The target is a putative Se/S carrier protein-like domain-containing protein from Spirochaetota.

Target sequence: MNGELRTILTFQSTHHAIAAQDKLQYARIQFVVIPTPVEISSNCGIALSIASADAENARHMLMEPGTPKIDAILAEARILGGKLIVLLPSVDGE

Starting nanobody, numbered sequentially along the chain: QVQLVETGGGLVQAGGSLRLSCAASGSLSSFALVGWFRQAPGKEREFVATIFNIGDITYYADSVKGRFTISRDNGKNMVYLQMHSLKPEDTAIYYCAAFRNGRPDSPEPYIYWGQGTQVTVSS

This is the structural model for those sequences.
Amino acid sequence: MNGELRTILTFQSTHHAIAAQDKLQYARIQFVVIPTPVEISSNCGIALSIASADAENARHMLMEPGTPKIDAILAEARILGGKLIVLLPSVDGE
Amino acid sequence: QVQLVETGGGLVQAGGSLRLSCAASGSLSSFALVGWFRQAPGKEREFVATIFNIGDITYYADSVKGRFTISRDNGKNMVYLQMHSLKPEDTAIYYCAAFRNGRPDSPEPYIYWGQGTQVTVSS
């Protein structure tokens, strides 16, 4: 059950996804282009997977004032058995 | 260092069909996804369809779902957009694009675009 921890970036549009890739490249953050996980509602089928260790730097770059603001939704996930499993907060009080 | 060339555009009557092709000078299997985008006069370029290298997973814009089919032929290094039931609203320049994963040490572009092919649907 101990898979690699990932942060999934999802977007309102393809233009936002493209702009996010440019900012991540500038910040030298590795990203993997993936289909938007079915658990995450989105108008854009393109999502970006990054190491969760990069999530704060990525959030900072994407929401920086004075550039096109990119309202990305961030979700945590793990890679288990080669499959990306989106992590959801427990509603049962865990 | 990859060039993408679209073909198959043209003039077609509403209700008709067209098949667009995207040929690449380099291996398309090295990209995370290949997609089709379109731009009508005075409008922003919009997403149409994508096919991901992993699992050949496909996505479609709501406006084309059920009418358009994206597919790939790895042996010919080609991606296709089969368009049926065309409407005047589908009139646009159609672009093929290929996306790489982001690599912090690489000077190569992460998105490659073709030059586009015109599709005109008459009423």

All structures and binding outcomes here are computed predictions, not measurements.

Following Y59R and R103G, the complex shows improved predicted binding. In the binder's CDR2, Tyr59 rests against target Gly45. Arg59 keeps that contact, reaches Pro35 and hydrogen-bonds to the backbone of Thr36, as suits a long donor side chain facing a loop. In CDR3, position 103 bonds to target Gln25 through its backbone, which glycine does equally well. The arginine looks like the source of the gain, though it is not tested alone. This mutant becomes the baseline.

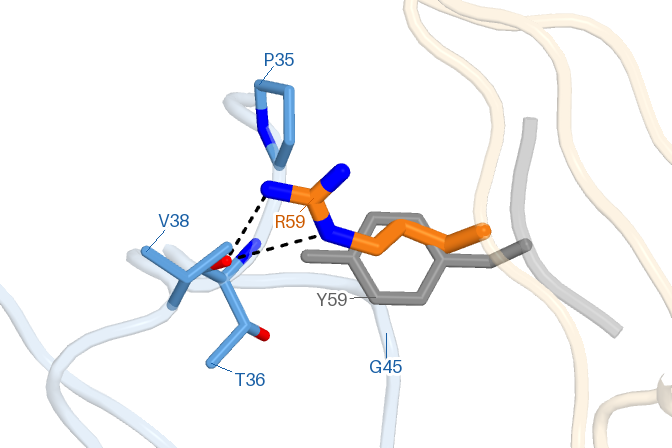
Y59R beside target Pro35, Thr36, Val38 and Gly45, with the old side chain gray, the new one orange and target residues blue. These views use one predicted model apiece and draw its polar contacts as dashes; the text follows the consensus of the predictions, so the two can differ.

Predicted affinity following F99Y and G103T turns out much lower. The binder's Phe99, in CDR3, touches target Ile18, Gln21 and Ile46, whereas Tyr99 keeps only Gln21. A hydroxyl may be unwelcome among those isoleucines. Thr103 preserves the backbone bond to target Gln25 but could restrict the loop, so either substitution may be responsible. Both are dropped.

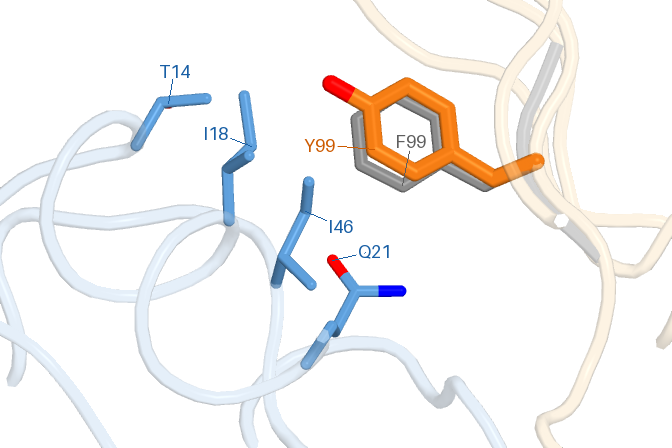
F99Y with target Thr14, Ile18, Gln21 and Ile46.

Relative to the baseline, the mutant with N101H and I111M is predicted to bind worse. Both lie in CDR3. Like the asparagine it replaces, His101 touches target Val32 and bonds to the backbone of Val33, and it adds further contact with Val33. Met111 extends from target Ile18 to Gln21. These added contacts do not explain the decline, and the baseline stands.

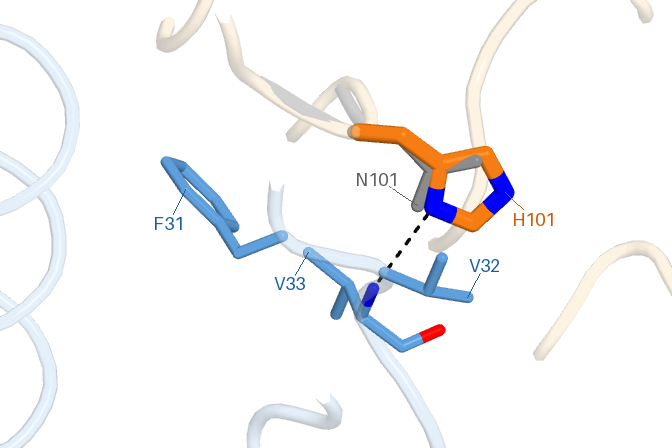
N101H with target Phe31, Val32 and Val33.

With F52N and Y110Q, predicted binding improves. Phe52 in CDR2 covers the target strand at Val33, Ile34 and Pro35, while the smaller Asn52 touches only Pro35. The binder's Leu33 now reaches Ile34 and Pro35, suggesting that removing the ring lets it settle against the strand. In CDR3, Gln110 maintains tyrosine's contact with Gln25 on the target's helix. Both substitutions join the baseline.

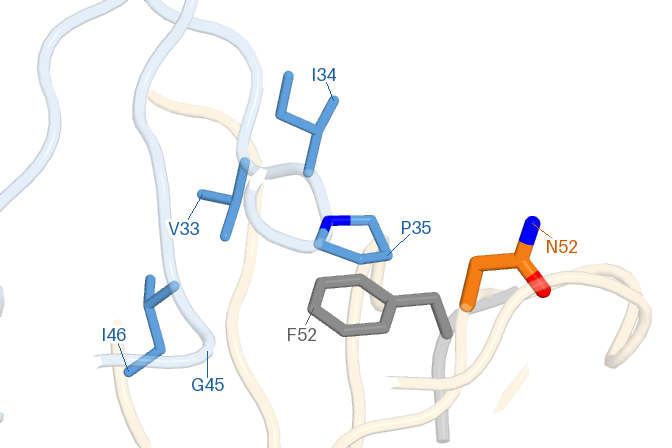
F52N with target Val33, Ile34, Pro35, Gly45 and Ile46.

Modeling suggests that, upon G103R and Q110T, the binder roughly retains its affinity. Arg103 only grazes target Gln25, losing glycine's backbone bond, while Thr110 touches both Gln25 and Phe31. The binder's Ser106 picks up a backbone bond to Gln25, but its Arg59 loses some hold on the target loop at Thr36 and Pro37. Gains and losses may cancel, and neither substitution is kept.

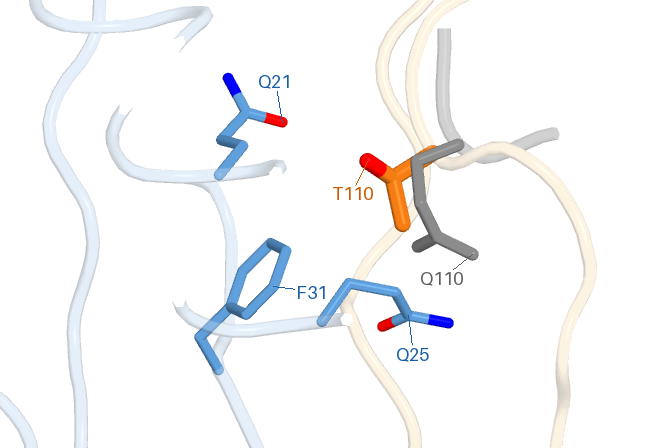
Q110T with target Gln21, Gln25 and Phe31.

Following L33F and G103I, the complex shows severely impaired binding in the model. Leu33 in CDR1 fits against target Val33, Ile34, Pro35 and Ile46. Phe33 keeps only Val33 and Ile46, and the binder's Thr50 loses its bond to the backbone of target Gly45. A rigid ring may fit this hydrophobic patch less well than leucine. Ile103 still bonds to target Gln25, but its branched side chain could share the blame. The baseline stays.

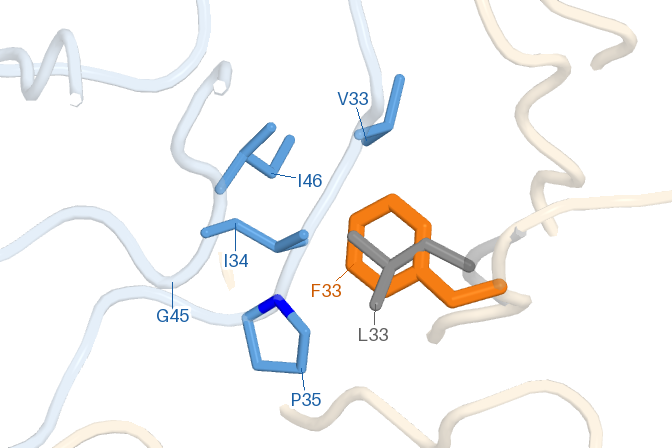
L33F with target Val33, Ile34, Pro35, Gly45 and Ile46.

Computed affinity following G102N, G103L and I111Q turns out about the same. The binder's Gly102 pairs backbone to backbone with target Phe31. Asn102 keeps this pairing and adds hydrogen bonds to Gln25 and the backbones of Ile29 and Phe31. Leu103 preserves the bond to target Gln25, and Gln111 gives up Ile18 for hydrogen bonds to Gln21 and Asp22. The new bonds may merely repay the cost of taking polar groups out of water. None of these substitutions is carried forward.

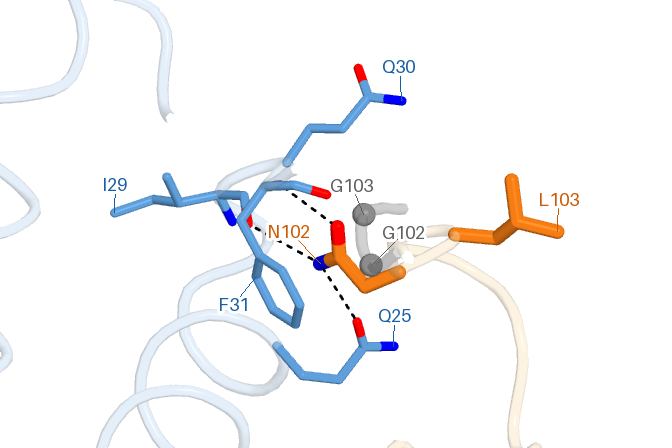
G102N and G103L with target Gln25, Ile29, Gln30 and Phe31.

Relative to the baseline, the mutant with R59Y and P104S is expected to bind far worse. The model cannot place it reliably, so only the old contacts offer clues. The binder's Arg59 bonds to the backbones of target Thr36 and Pro37, a pattern tyrosine would struggle to reproduce. Its Pro104 leans on target Arg28 and may stiffen CDR3. The result fits an important role for arginine without isolating it, and the baseline keeps both residues.

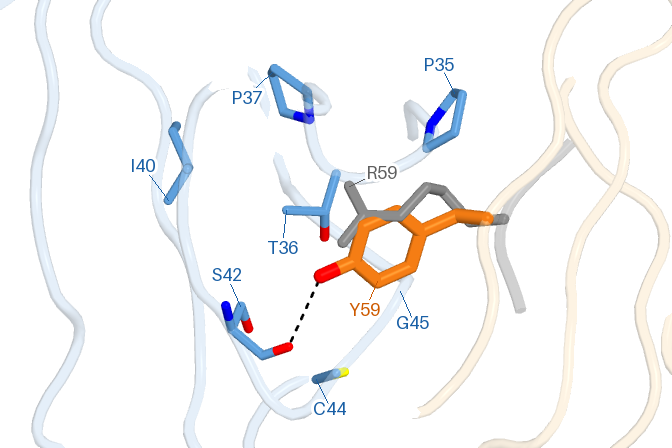
R59Y with target Pro35, Thr36, Pro37, Ile40, Ser42, Cys44 and Gly45.

With A32Q and G102R, predicted binding suffers badly, and no dependable complex emerges. In the baseline, Ala32 of CDR1 sits against target Val33, and Gly102 pairs with the backbone of target Phe31. Glutamine may crowd the valine. Position 102 has already accepted asparagine, so glycine is not essential, but arginine is longer and brings a positive charge near target Arg28. The mutant is set aside.

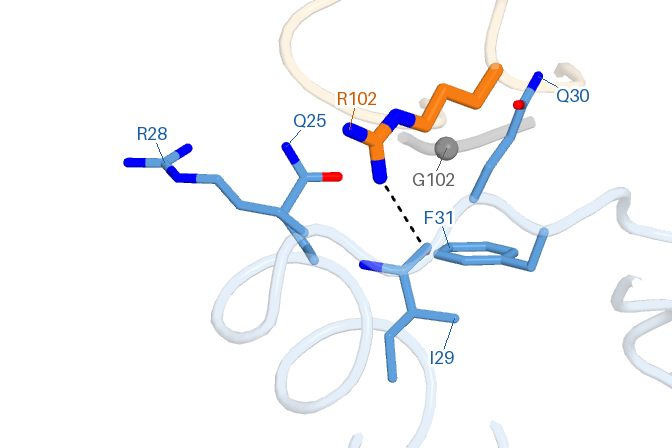
G102R with target Gln25, Arg28, Ile29, Gln30 and Phe31.

Modeling suggests that, upon A32F and G102S, the binder loses much of its affinity. Its position on the target is again uncertain. Serine is smaller than the asparagine tolerated at binder position 102, so suspicion falls mainly on Phe32. Both larger replacements for Ala32 occur in mutants that fare poorly, hinting at little room beside target Val33. The baseline is unchanged.

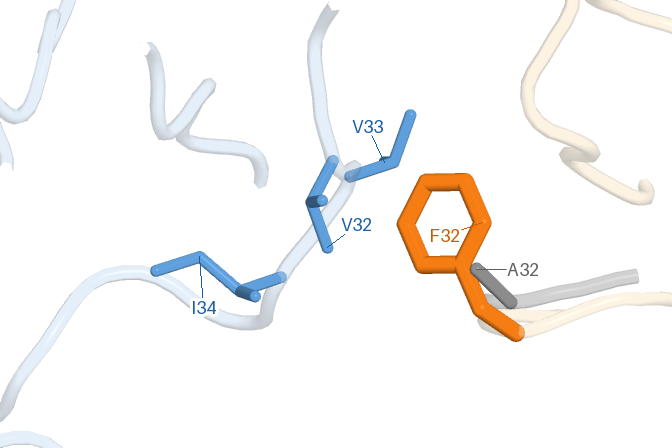
A32F, laid onto the earlier design's pose, with target Val32, Val33 and Ile34.

Following L33Y and G103T, predicted binding is greatly impaired, with no trustworthy structure to inspect. Tyrosine would put a ring and a hydroxyl where the binder's Leu33 meets the hydrophobic target strand and Ile46, echoing the phenylalanine mutant. However, Thr103, replacing the glycine that bonds to target Gln25, has also appeared in a steep decline. The cause remains open, and both are discarded.

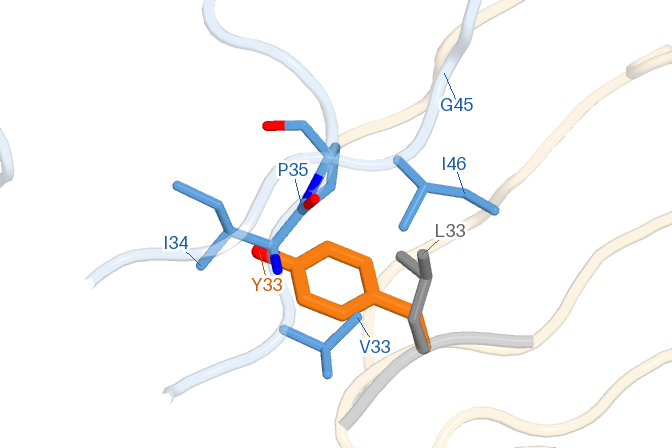
L33Y, laid onto the earlier design's pose, with target Val33, Ile34, Pro35, Gly45 and Ile46.

Predicted affinity following N101F, G103S and Q110H turns out far lower. Phe101 still touches target Val32, but its side chain cannot make asparagine's hydrogen bond to the backbone of Val33. Ser103 keeps the backbone bond to target Gln25, and His110 adds a bond to Gln25 and contact with Phe31. The lost strand bond is a plausible cause, although histidine at 101 kept it and that mutant also declined. The baseline holds.

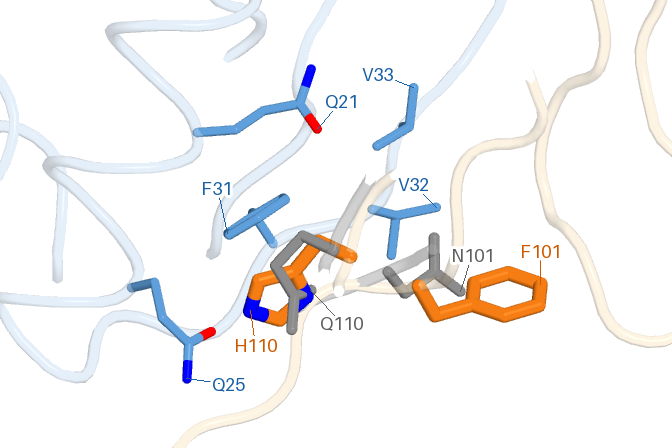
Q110H and N101F with target Gln21, Gln25, Phe31, Val32 and Val33.

Relative to the baseline, the mutant with I57V, P104Y and I111D is predicted to bind better. Val57 in CDR2 keeps isoleucine's contact with target Pro35. Tyr104 leaves target Arg28 to lie against Gln30 and forms a backbone bond to Gln25. Asp111 trades nonpolar contact with target Ile18 and Gln21 for a hydrogen bond to Gln21, despite the like charge of nearby Asp22. The binder's Asp105 also forms a salt bridge with target Arg28, but that bridge appears in several poorer mutants too, so it is no guarantee of a gain. All three substitutions enter the baseline, with the credit undivided.

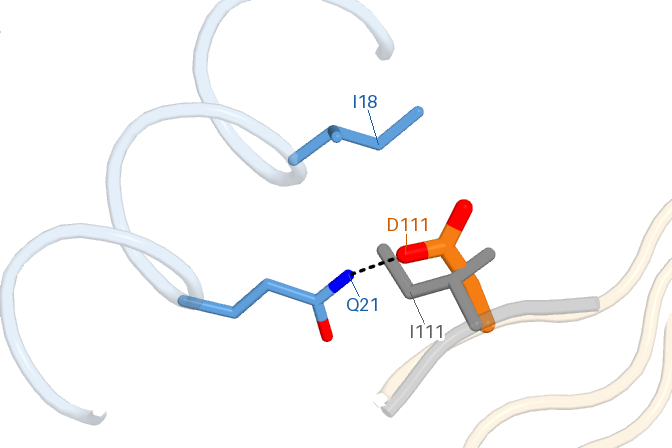
I111D with target Ile18 and Gln21.

With N52F and Y104S, predicted binding suffers heavily. Phe52 spreads back over target Val33, Ile34 and Pro35. The binder's Leu33 then loses Ile34 and Pro35, and its Thr50 loses the bond to target Gly45. Ser104 keeps the backbone bond to target Gln25 but gives up tyrosine's contact with Gln30. The restored ring seems to gain contacts at its neighbors' expense, and neither substitution is kept.

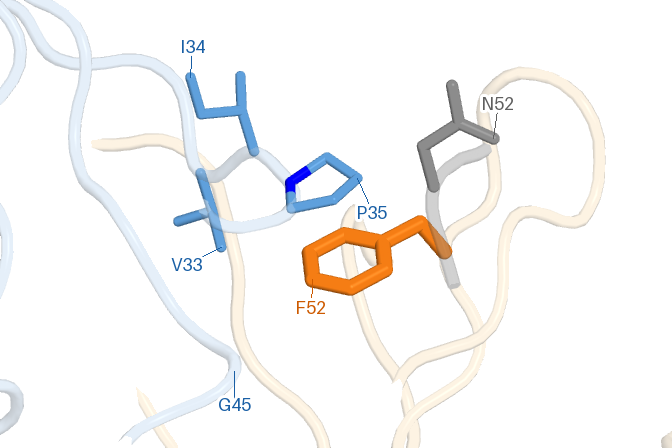
N52F with target Val33, Ile34, Pro35 and Gly45.

Modeling suggests that, upon N52F and Q110S, the binder loses a great deal of affinity. Ser110 touches target Gln21 in place of Gln25. Phe52 lies against target Ile34 and Pro35, and once more the binder's Leu33 loses Ile34 and its Thr50 loses Gly45. The same disruption alongside two different substitutions strengthens the case that phenylalanine crowds this site. The baseline remains.

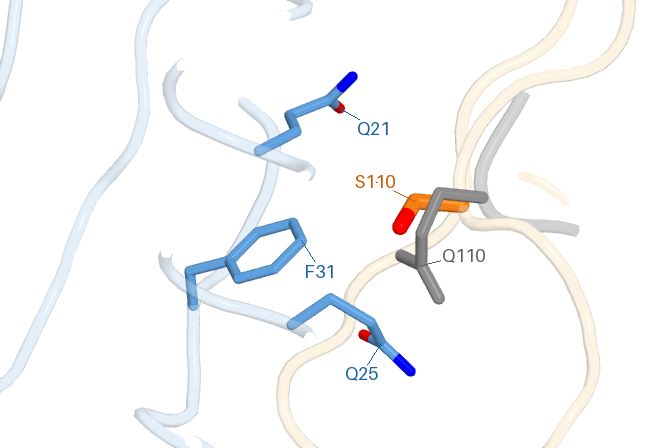
Q110S with target Gln21, Gln25 and Phe31.

Following L33Q, F99T and N101D, predicted binding is sharply impaired, and the model finds no convincing arrangement. The binder's Leu33 and Phe99 together cover target Val33, Ile34, Pro35 and Ile46, and both become polar. Asp101 also lacks the amide that can donate a hydrogen bond to the backbone of target Val33. Any of these could be costly, and the mutant is rejected.

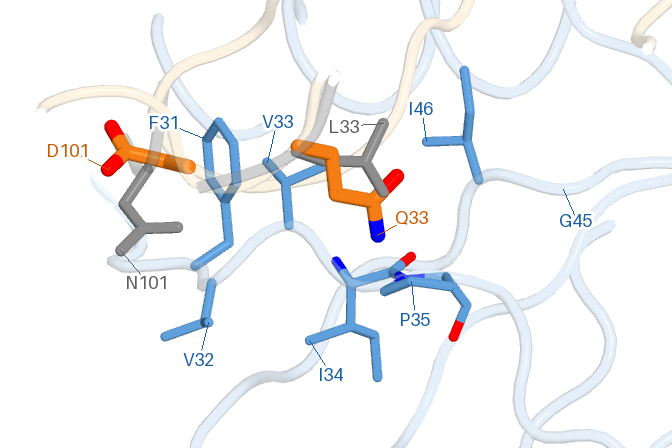
N101D and L33Q, laid onto the earlier design's pose, with target Phe31 through Pro35, Gly45 and Ile46.

The best design carries F52N, I57V, Y59R, R103G, P104Y, Y110Q and I111D. It has a confidently modeled interface and is predicted to bind far better than the starting nanobody.

Final sequence: QVQLVETGGGLVQAGGSLRLSCAASGSLSSFALVGWFRQAPGKEREFVATINNIGDVTRYADSVKGRFTISRDNGKNMVYLQMHSLKPEDTAIYYCAAFRNGGYDSPEPQDYWGQGTQVTVSS

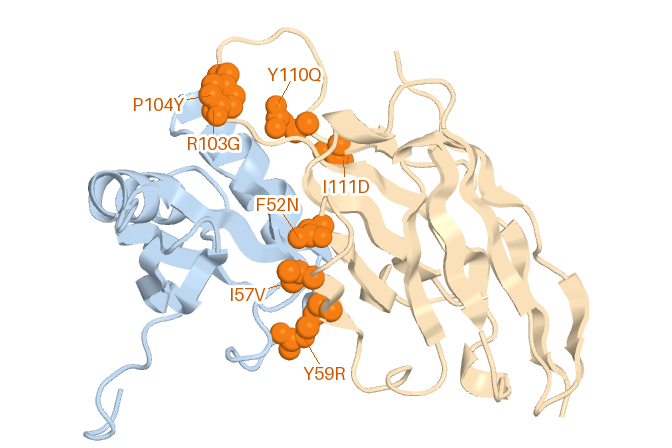
The final complex, with the target pale blue, the binder pale orange and side chains that differ from the start as orange spheres.

The predictions favor a close hydrophobic fit over target Val33, Ile34, Pro35 and Ile46, supplied by the binder's Leu33 and Phe99, with small Ala32, Asn52 and Val57 around them. They also favor hydrogen bonds to the target's exposed backbone: Arg59 to the loop at Thr36, Pro37, Ile40 and Ser42, Thr50 to Gly45, Asn101 to Val33, and Gly102 to Phe31. Polar Gln110 and Asp111 suit the target's helix at Gln25 and Gln21, while Tyr104 covers Gln30 and Asp105 meets Arg28. The binder's framework residues Phe37, Phe47 and Trp113 complete the interface.

Since substitutions were always tested together, the warnings are inferences. The predictions disfavor bulk at binder position 32, rings at 33, 52 and 101, and polar replacements at 33 and 99. At 103, glycine is retained and arginine and leucine appear tolerable, while threonine, isoleucine and serine occur only in much poorer mutants. Throughout, extra contacts alone are a poor guide, especially when a side chain makes them by displacing its neighbors.